An arginine on a target helix stands beside a greasy patch of methionine, leucine and phenylalanine, offering a binder both a positive charge and a long stalk to lean against. The target is a STAS domain-containing protein from Micromonospora, and the binder is a 73-residue minibinder. All structures and binding effects here are computed, with nothing measured.

Target sequence: MPVLATCAEIQDPQTIHHAVETMHFLAPLDEARALQAIAAVVPSNGPYASDSLAGDFLMPYLQRLLAEQRHLVLVDLVGVAAFRHLLDVFAAAGNGTALALAYSFADVFR

Starting binder: DDEDIEEFMRLIFEVLLALLSGKKLSDESLELFEFVVSAFRFVKRVMNGPPDPDDEKKVEEYKEELLEILEKL

Predicted structure:
Amino acid sequence: MPVLATCAEIQDPQTIHHAVETMHFLAPLDEARALQAIAAVVPSNGPYASDSLAGDFLMPYLQRLLAEQRHLVLVDLVGVAAFRHLLDVFAAAGNGTALALAYSFADVFR
Amino acid sequence: DDEDIEEFMRLIFEVLLALLSGKKLSDESLELFEFVVSAFRFVKRVMNGPPDPDDEKKVEEYKEELLEILEKL
Repeated sequence: MPVLATCAEIQDPQTIHHAVETMHFLAPLDEARALQAIAAVVPSNGPYASDSLAGDFLMPYLQRLLAEQRHLVLVDLVGVAAFRHLLDVFAAAGNGTALALAYSFADVFR
Repeated sequence: DDEDIEEFMRLIFEVLLALLSGKKLSDESLELFEFVVSAFRFVKRVMNGPPDPDDEKKVEEYKEELLEILEKL
């Protein structure tokens, strides 16, 4: 079912960001698949999430999803998993917005 | 015209998803990926910038190449 079940392992942070930027721009075409794709290319570990530019780009996106696509990020199983992954990665990297959001929605993620 | 741009954006979207779905980025796949990113940057310029009489032709050129990439995937 998921389109990105075997997503490519991208290691280069600039390449990751290009993919993220492209999917973010195109997200209005299909918010669910865009969120899933962005979550799939953002690695759990490594330097991408530690770059402040990555967090500065993605946190406004996640906040927009909370404002405009709440069912996708809080109810839909695939969307919740993708949203949780992104928050966890950036929270682990020390992003304050991600920490606050992860705390606020901890019950949803359980 | 707006429908043509939306069709172009959908093609970019599907090609990018296909590139990301199945394979580690090799040198060949990375070159294809950079072409897809260039298509994305072009459409951003078209949507946000001043009109350019060559845009329609460039859209068709990008679409032809993106379709070739998608066929390989």

At the start, the binder's first helix lays Phe13 across target Met23, Leu26, Asp30, Arg33 and Ala34, while binder Glu14 forms a salt bridge with that arginine. A loop then leads to the second helix, which covers the target from Thr15 to Phe25.

In trial 1, with Phe35Tyr, the binder is predicted to hold the target about as tightly as before. Neither ring at this second-helix position makes steady contact. A backbone hydrogen bond appears between binder Gly22 and target Ala8, without evident benefit, and the starting design stays.

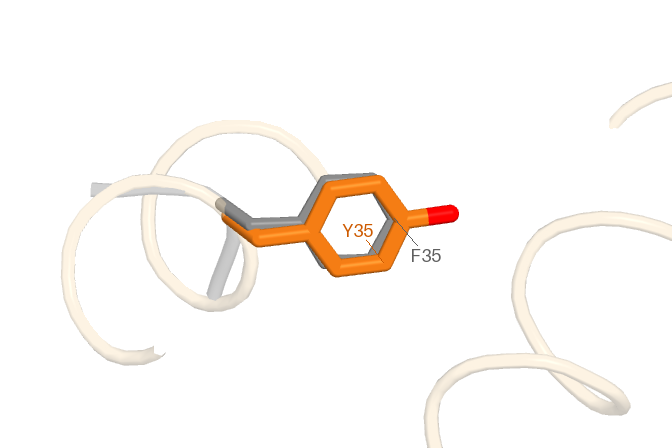
Phe35Tyr, old side chain gray and new one orange, with no target residue (blue in these close-ups) near enough to draw. These views use one predicted model apiece and draw its polar contacts as dashes; some don't hold up in repeat predictions, and the text doesn't count them.

Trial 2, Leu17Tyr, is a predicted affinity-enhancing change. The leucine, on the first helix, rests against target Met23 and Arg33. Tyrosine keeps the arginine contact and reaches target Gln36, touching it and forming a hydrogen bond. A longer, polar-tipped ring plausibly suits this border between greasy and polar surface. This becomes the best design so far.

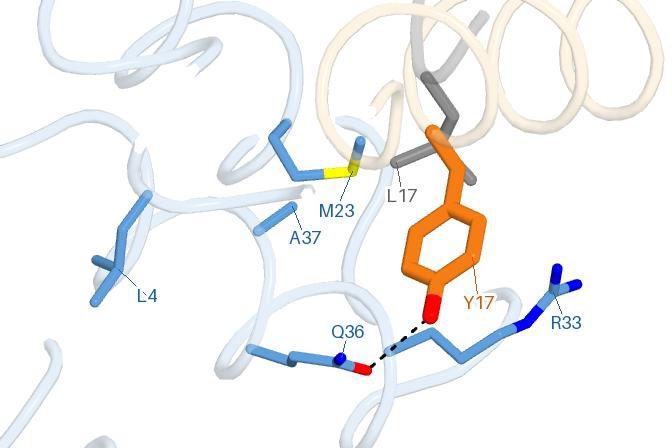
Leu17Tyr with target Leu4, Met23, Arg33, Gln36 and Ala37.

Trial 3, Glu14Asp, gives predicted parity. The shorter acid still forms the salt bridge with target Arg33, suggesting that either length will serve. Binder Lys24 also meets target Glu9, but the mutation is not kept.

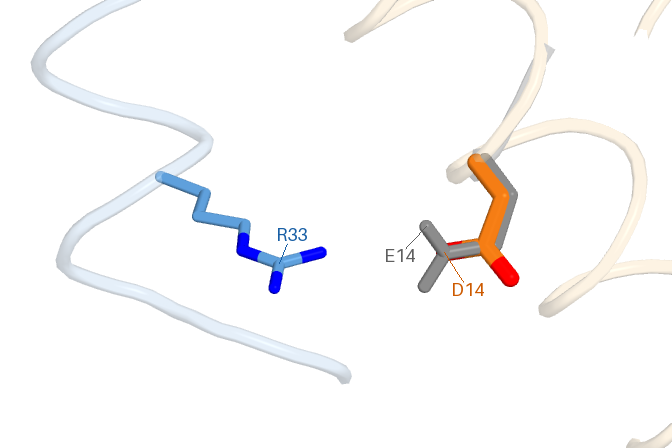
Glu14Asp with target Arg33.

Trial 4, Lys23Leu, produces far looser computed binding than the best design so far. This loop lysine touches target Pro2 and hydrogen-bonds through its backbone to target Thr6. With leucine, the model finds no reliable placement for the binder. Leucine could offer the same backbone bond, so an effect on loop shape is possible, though unproven.

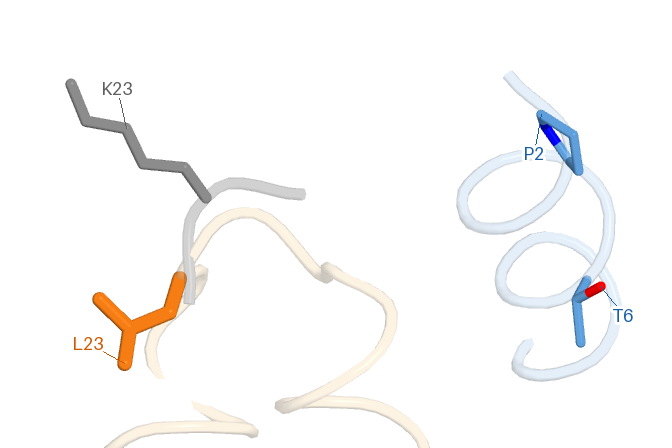
Lys23Leu with target Pro2 and Thr6.

In trial 5, Leu25His, the predicted effect is strongly unfavorable. The loop leucine lies against target Thr6, and the histidine variant has no trustworthy bound arrangement. A polar ring may fit poorly where an aliphatic side chain sits.

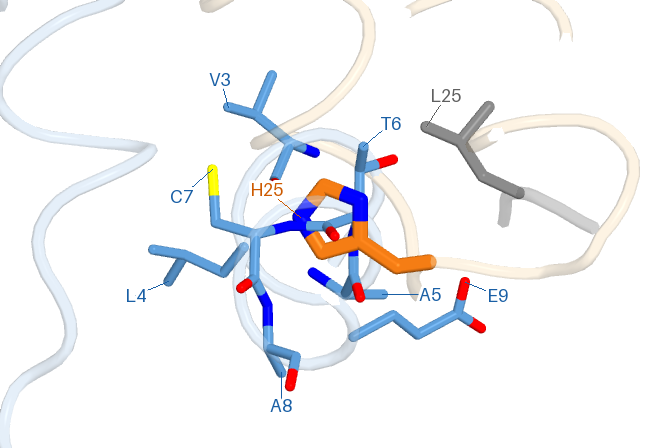
Leu25His, overlaid on the earlier pose, with target residues Val3 through Glu9.

In trial 6, the binder with Arg10Tyr/Lys23Leu/Arg41Asn is predicted to underperform the best design so far by a wide margin. Arg10 normally leans on target Leu29 and Arg41 hydrogen-bonds to target His18, but the variant cannot be placed with confidence. Lys23Leu does comparable damage alone, so the other two mutations cannot be judged.

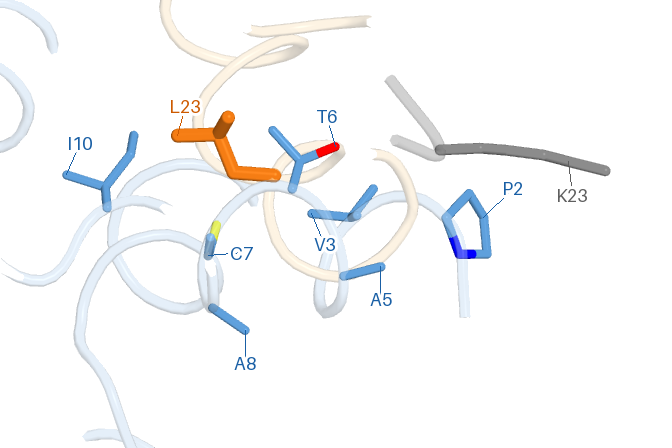
Lys23Leu, overlaid on the earlier pose, with target residues including Pro2, Thr6 and Ile10.

In trial 7, with Phe40Lys, the modelled binder holds the target far less tightly. This second-helix ring covers target Glu21, Thr22 and Phe25, and with lysine no dependable complex emerges. Although lysine could in principle pair with the glutamate, the broad aromatic surface seems to matter more.

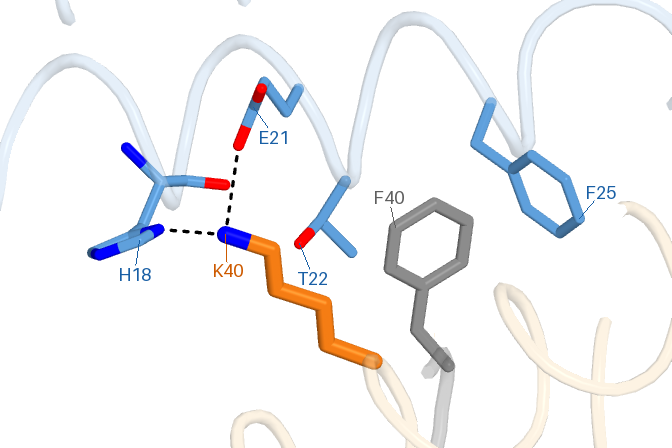
Phe40Lys with target His18, Glu21, Thr22 and Phe25.

Trial 8, Leu25Ile, is affinity-neutral in the prediction. Isoleucine gives up steady contact with target Thr6, while binder Tyr17 picks up target Ala37. Since that loss is tolerated, the trouble with histidine probably reflects its shape or polarity more than a missing contact. Leucine stays.

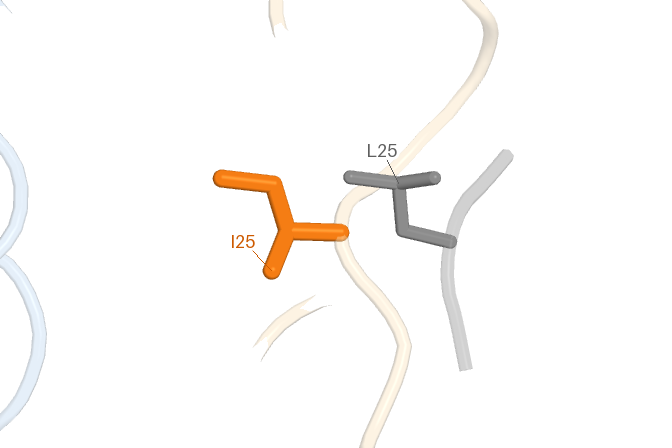
Leu25Ile, with the old binder overlaid on the new pose and no target residue near enough to draw.

Trial 9, Leu32Tyr, gives a predicted affinity gain. Neither residue at this second-helix position touches the target steadily, so the contacts do not explain the result. The tyrosine is carried forward alongside Tyr17.

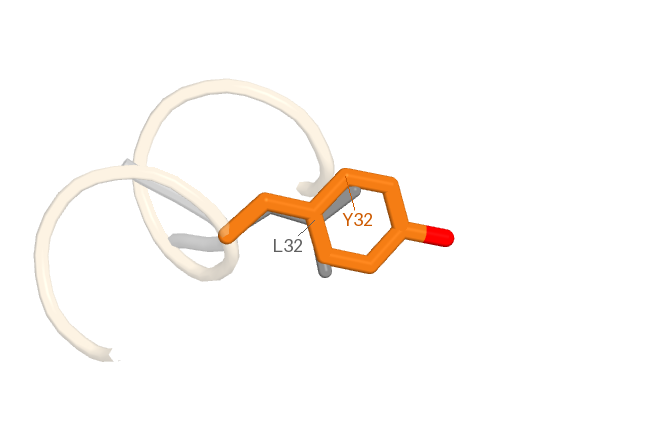
Leu32Tyr, with no target residue near enough to draw.

Trial 10, Leu25Ile/Phe33His/Arg41Lys, produces much looser computed binding, and the binder shifts on the target. Binder Phe33 spans target Thr15, His18 and Ala19, whereas histidine reaches only Thr15, albeit with a hydrogen bond. Lys41 loses the bond to target His18, and Ile25 trades target Ile10 for faint contact with Leu4 and Thr6. Binder Phe40 also leaves target Thr22 and Phe25, although binder Val43 now meets Thr22. Leu25Ile was neutral earlier, which casts suspicion on the other two mutations without separating them.

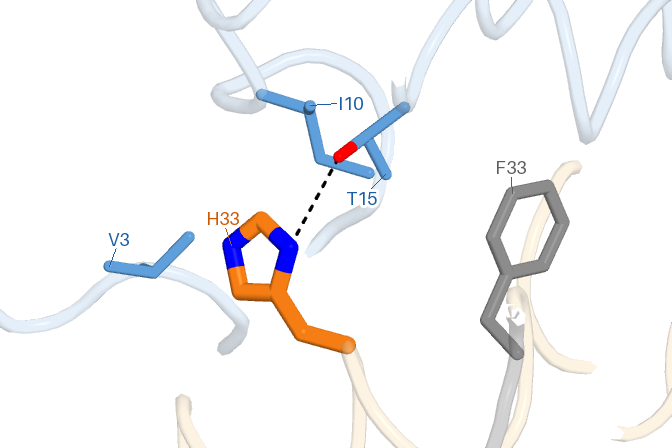
Phe33His, with the old binder overlaid on the new pose, near target Val3, Ile10 and Thr15.

In trial 11, Leu19Tyr, the computed effect is sharply unfavorable. This leucine, late in the first helix, has no steady target contact, yet the tyrosine variant yields no convincing complex. The larger ring may disturb the binder's own packing, but the contacts cannot tell us.

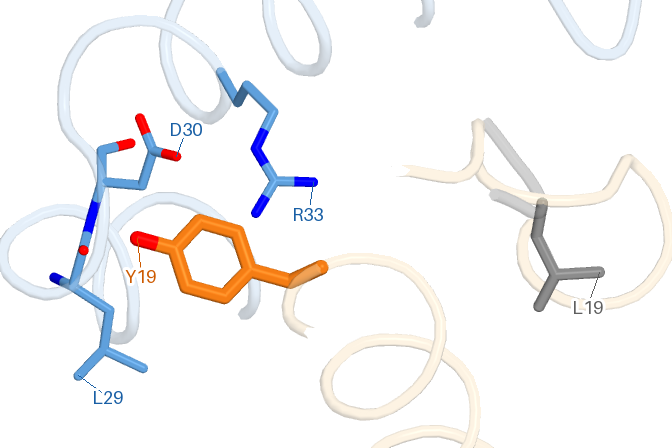
Leu19Tyr, overlaid on the earlier pose, with target Leu29, Asp30 and Arg33.

In trial 12, the binder with Lys24Leu is expected to fall far short of the best design so far. The loop lysine has no steady partner on the target, and its replacement leaves the binder's position uncertain. No lost contact explains this, though it echoes the lysine-to-leucine swap next door.

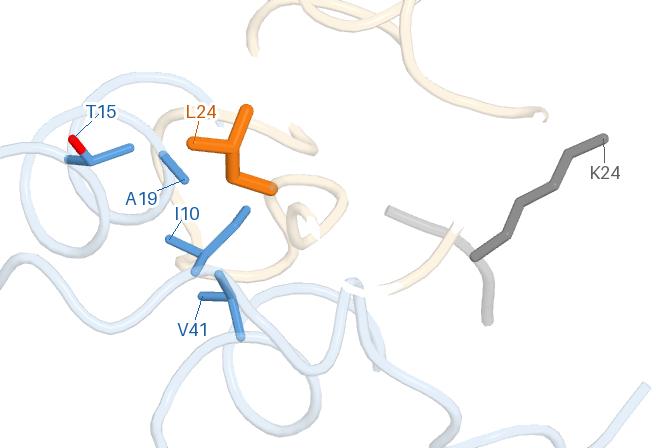
Lys24Leu, overlaid on the earlier pose, with target Ile10, Thr15, Ala19 and Val41.

In trial 13, with Phe40Tyr, the binder is predicted to grip the target more tightly. The ring stays on target Thr22 and Phe25 but no longer on Glu21, and Phe25 exchanges binder Met47 for binder Met9. Unlike lysine, tyrosine preserves the aromatic face. Its hydroxyl forms no hydrogen bond with the target in this model, so the source of the gain is unclear. Tyr40 joins the best design so far.

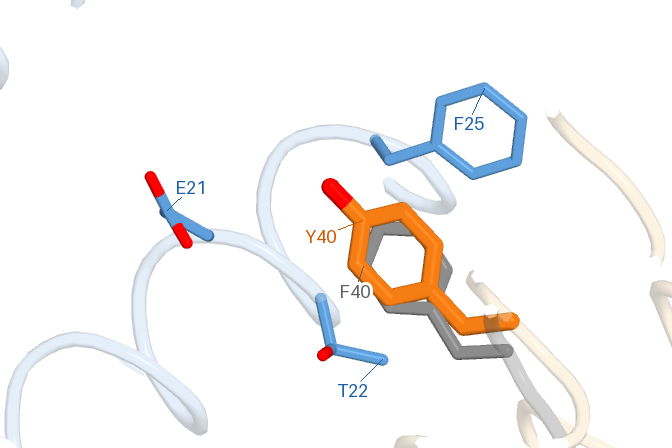
Phe40Tyr with target Glu21, Thr22 and Phe25.

Trial 14, Met9Lys/Ile12Val/Phe13Leu, is predicted to reduce affinity greatly. On the first helix, Lys9 keeps target Phe25 and Leu26 and adds Leu29, and Val12 still touches Leu26. Leu13 retains target Met23 and Leu26 but loses Asp30, Arg33 and Ala34. The smaller footprint and a charge on greasy surface are both plausible causes, and neither is isolated. New contacts elsewhere, with target Leu4, Glu9 and His18, do not compensate.

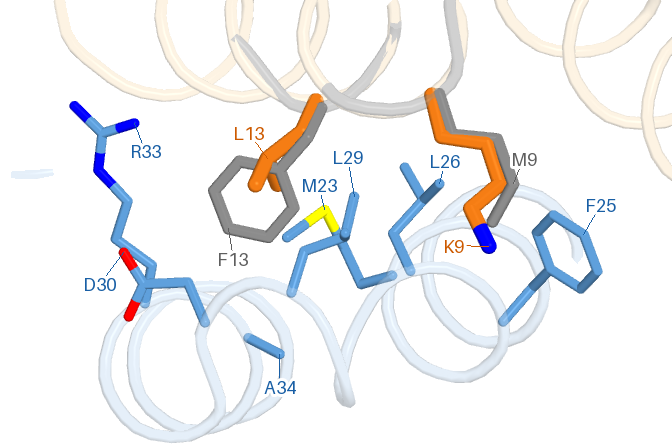
Phe13Leu and Met9Lys with target residues including Met23, Phe25, Leu26 and Arg33.

Trial 15, Arg41Phe, comes out at predicted parity. The hydrogen bond to target His18 gives way to glancing contact with His18 and Glu21. Meanwhile binder Val37 settles against His18 and binder Tyr40 hydrogen-bonds to Glu21, perhaps offsetting the loss. Arginine stays.

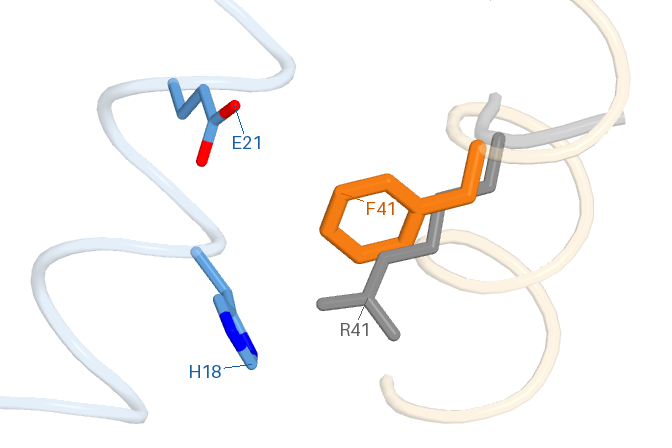
Arg41Phe with target His18 and Glu21.

Trial 16, Gly22Lys/Lys23Pro/Met47Val, produces tighter computed binding than the best design so far. Gly22 already has a backbone hydrogen bond to target Thr6, and Lys22 adds one joining the two main chains. Pro23 only grazes target Ala5, Thr6 and Glu9, and Val47 drops the methionine's faint contact with target Phe25. Binder Tyr17, Leu20 and Leu25 gain target Leu4, Cys7 and Thr6 respectively, while binder Met9 and Val43 leave Phe25.

Replacing glycine and adding proline may stiffen the loop in a useful shape, which would fit proline being accepted where leucine was not. No single mutation can be credited, and all three are kept.

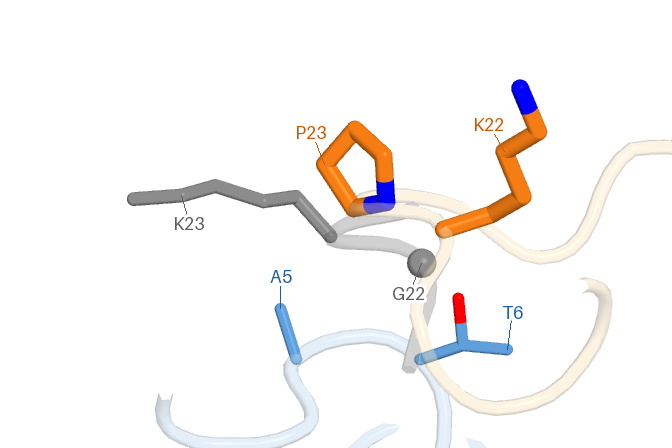
Gly22Lys and Lys23Pro with target Ala5 and Thr6.

In trial 17, Glu3Pro, the predicted effect is neutral. Neither residue makes steady target contact, and proline is often tolerated so near the start of a helix. Binder Leu25 loses target Thr6 at no evident cost. The mutation is not kept.

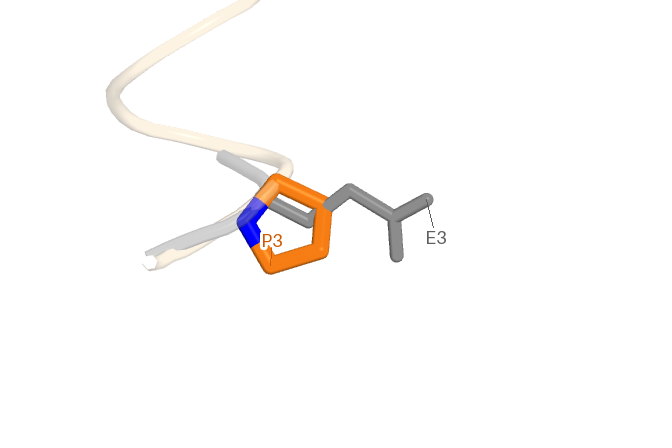
Glu3Pro, with no target residue near enough to draw.

In trial 18, the binder with Arg41Phe, now on the revised loop, is predicted to match the best design so far. Again the ring only skims target His18 and Glu21, while binder Lys24 gains a backbone hydrogen bond to target Thr6. The arginine's bond to His18 appears dispensable, though Arg41 is retained.

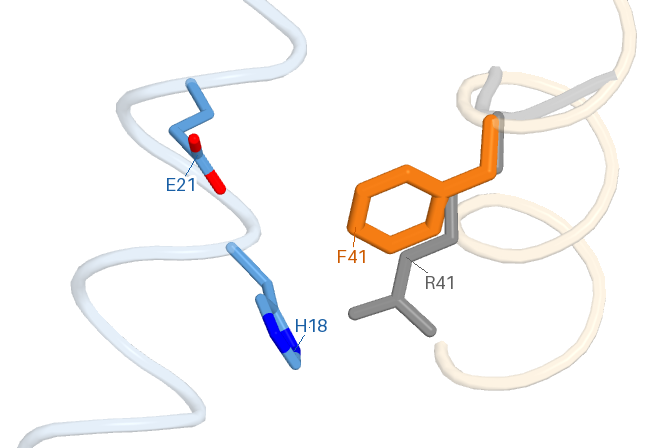
Arg41Phe with target His18 and Glu21.

The overall best is the design from trial 16, carrying Leu17Tyr/Gly22Lys/Lys23Pro/Leu32Tyr/Phe40Tyr/Met47Val. Its interface is modelled with confidence, and it is predicted to bind far better than the starting design.

Final binder: DDEDIEEFMRLIFEVLYALLSKPKLSDESLEYFEFVVSAYRFVKRVVNGPPDPDDEKKVEEYKEELLEILEKL

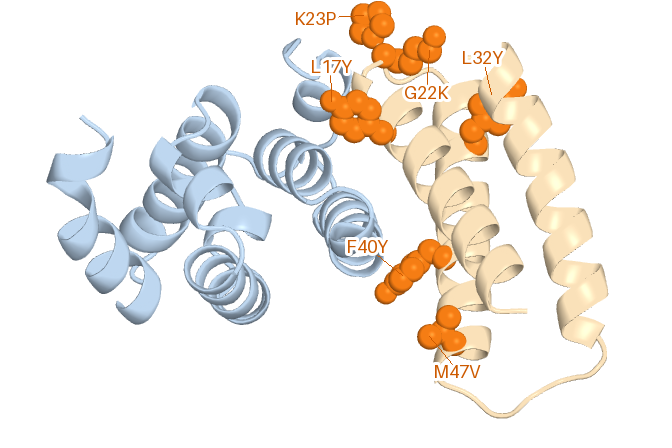
The final complex, target pale blue and binder pale orange, with side chains that differ from the start as orange spheres.

Against this target, the predictions favor a hydrophobic first-helix face, with binder Met9, Ile12, Phe13 and Leu16 over target Thr22, Met23 and Leu26, and Leu20 against target Cys7 and Val41. Around target Arg33, they favor tyrosine at binder position 17, reaching target Gln36, and accept either acid at 14. On the second helix, they favor an aromatic at 40, preferably tyrosine, over target Thr22 and Phe25. Phe33 is worth keeping over target Thr15, His18 and Ala19, although it and Phe13 were changed only in combinations. Position 41 accepts arginine or phenylalanine, and Tyr32 helps for reasons the contacts do not reveal.

In the loop, the predictions favor backbone hydrogen bonds to target Thr6, as with the Lys22 and Pro23 pair, and an aliphatic residue at 25. They argue against leucine at 23 or 24, histidine at 25, tyrosine at 19 and lysine at 40, and against combinations that shrink the binder's phenylalanines at 13 or 33.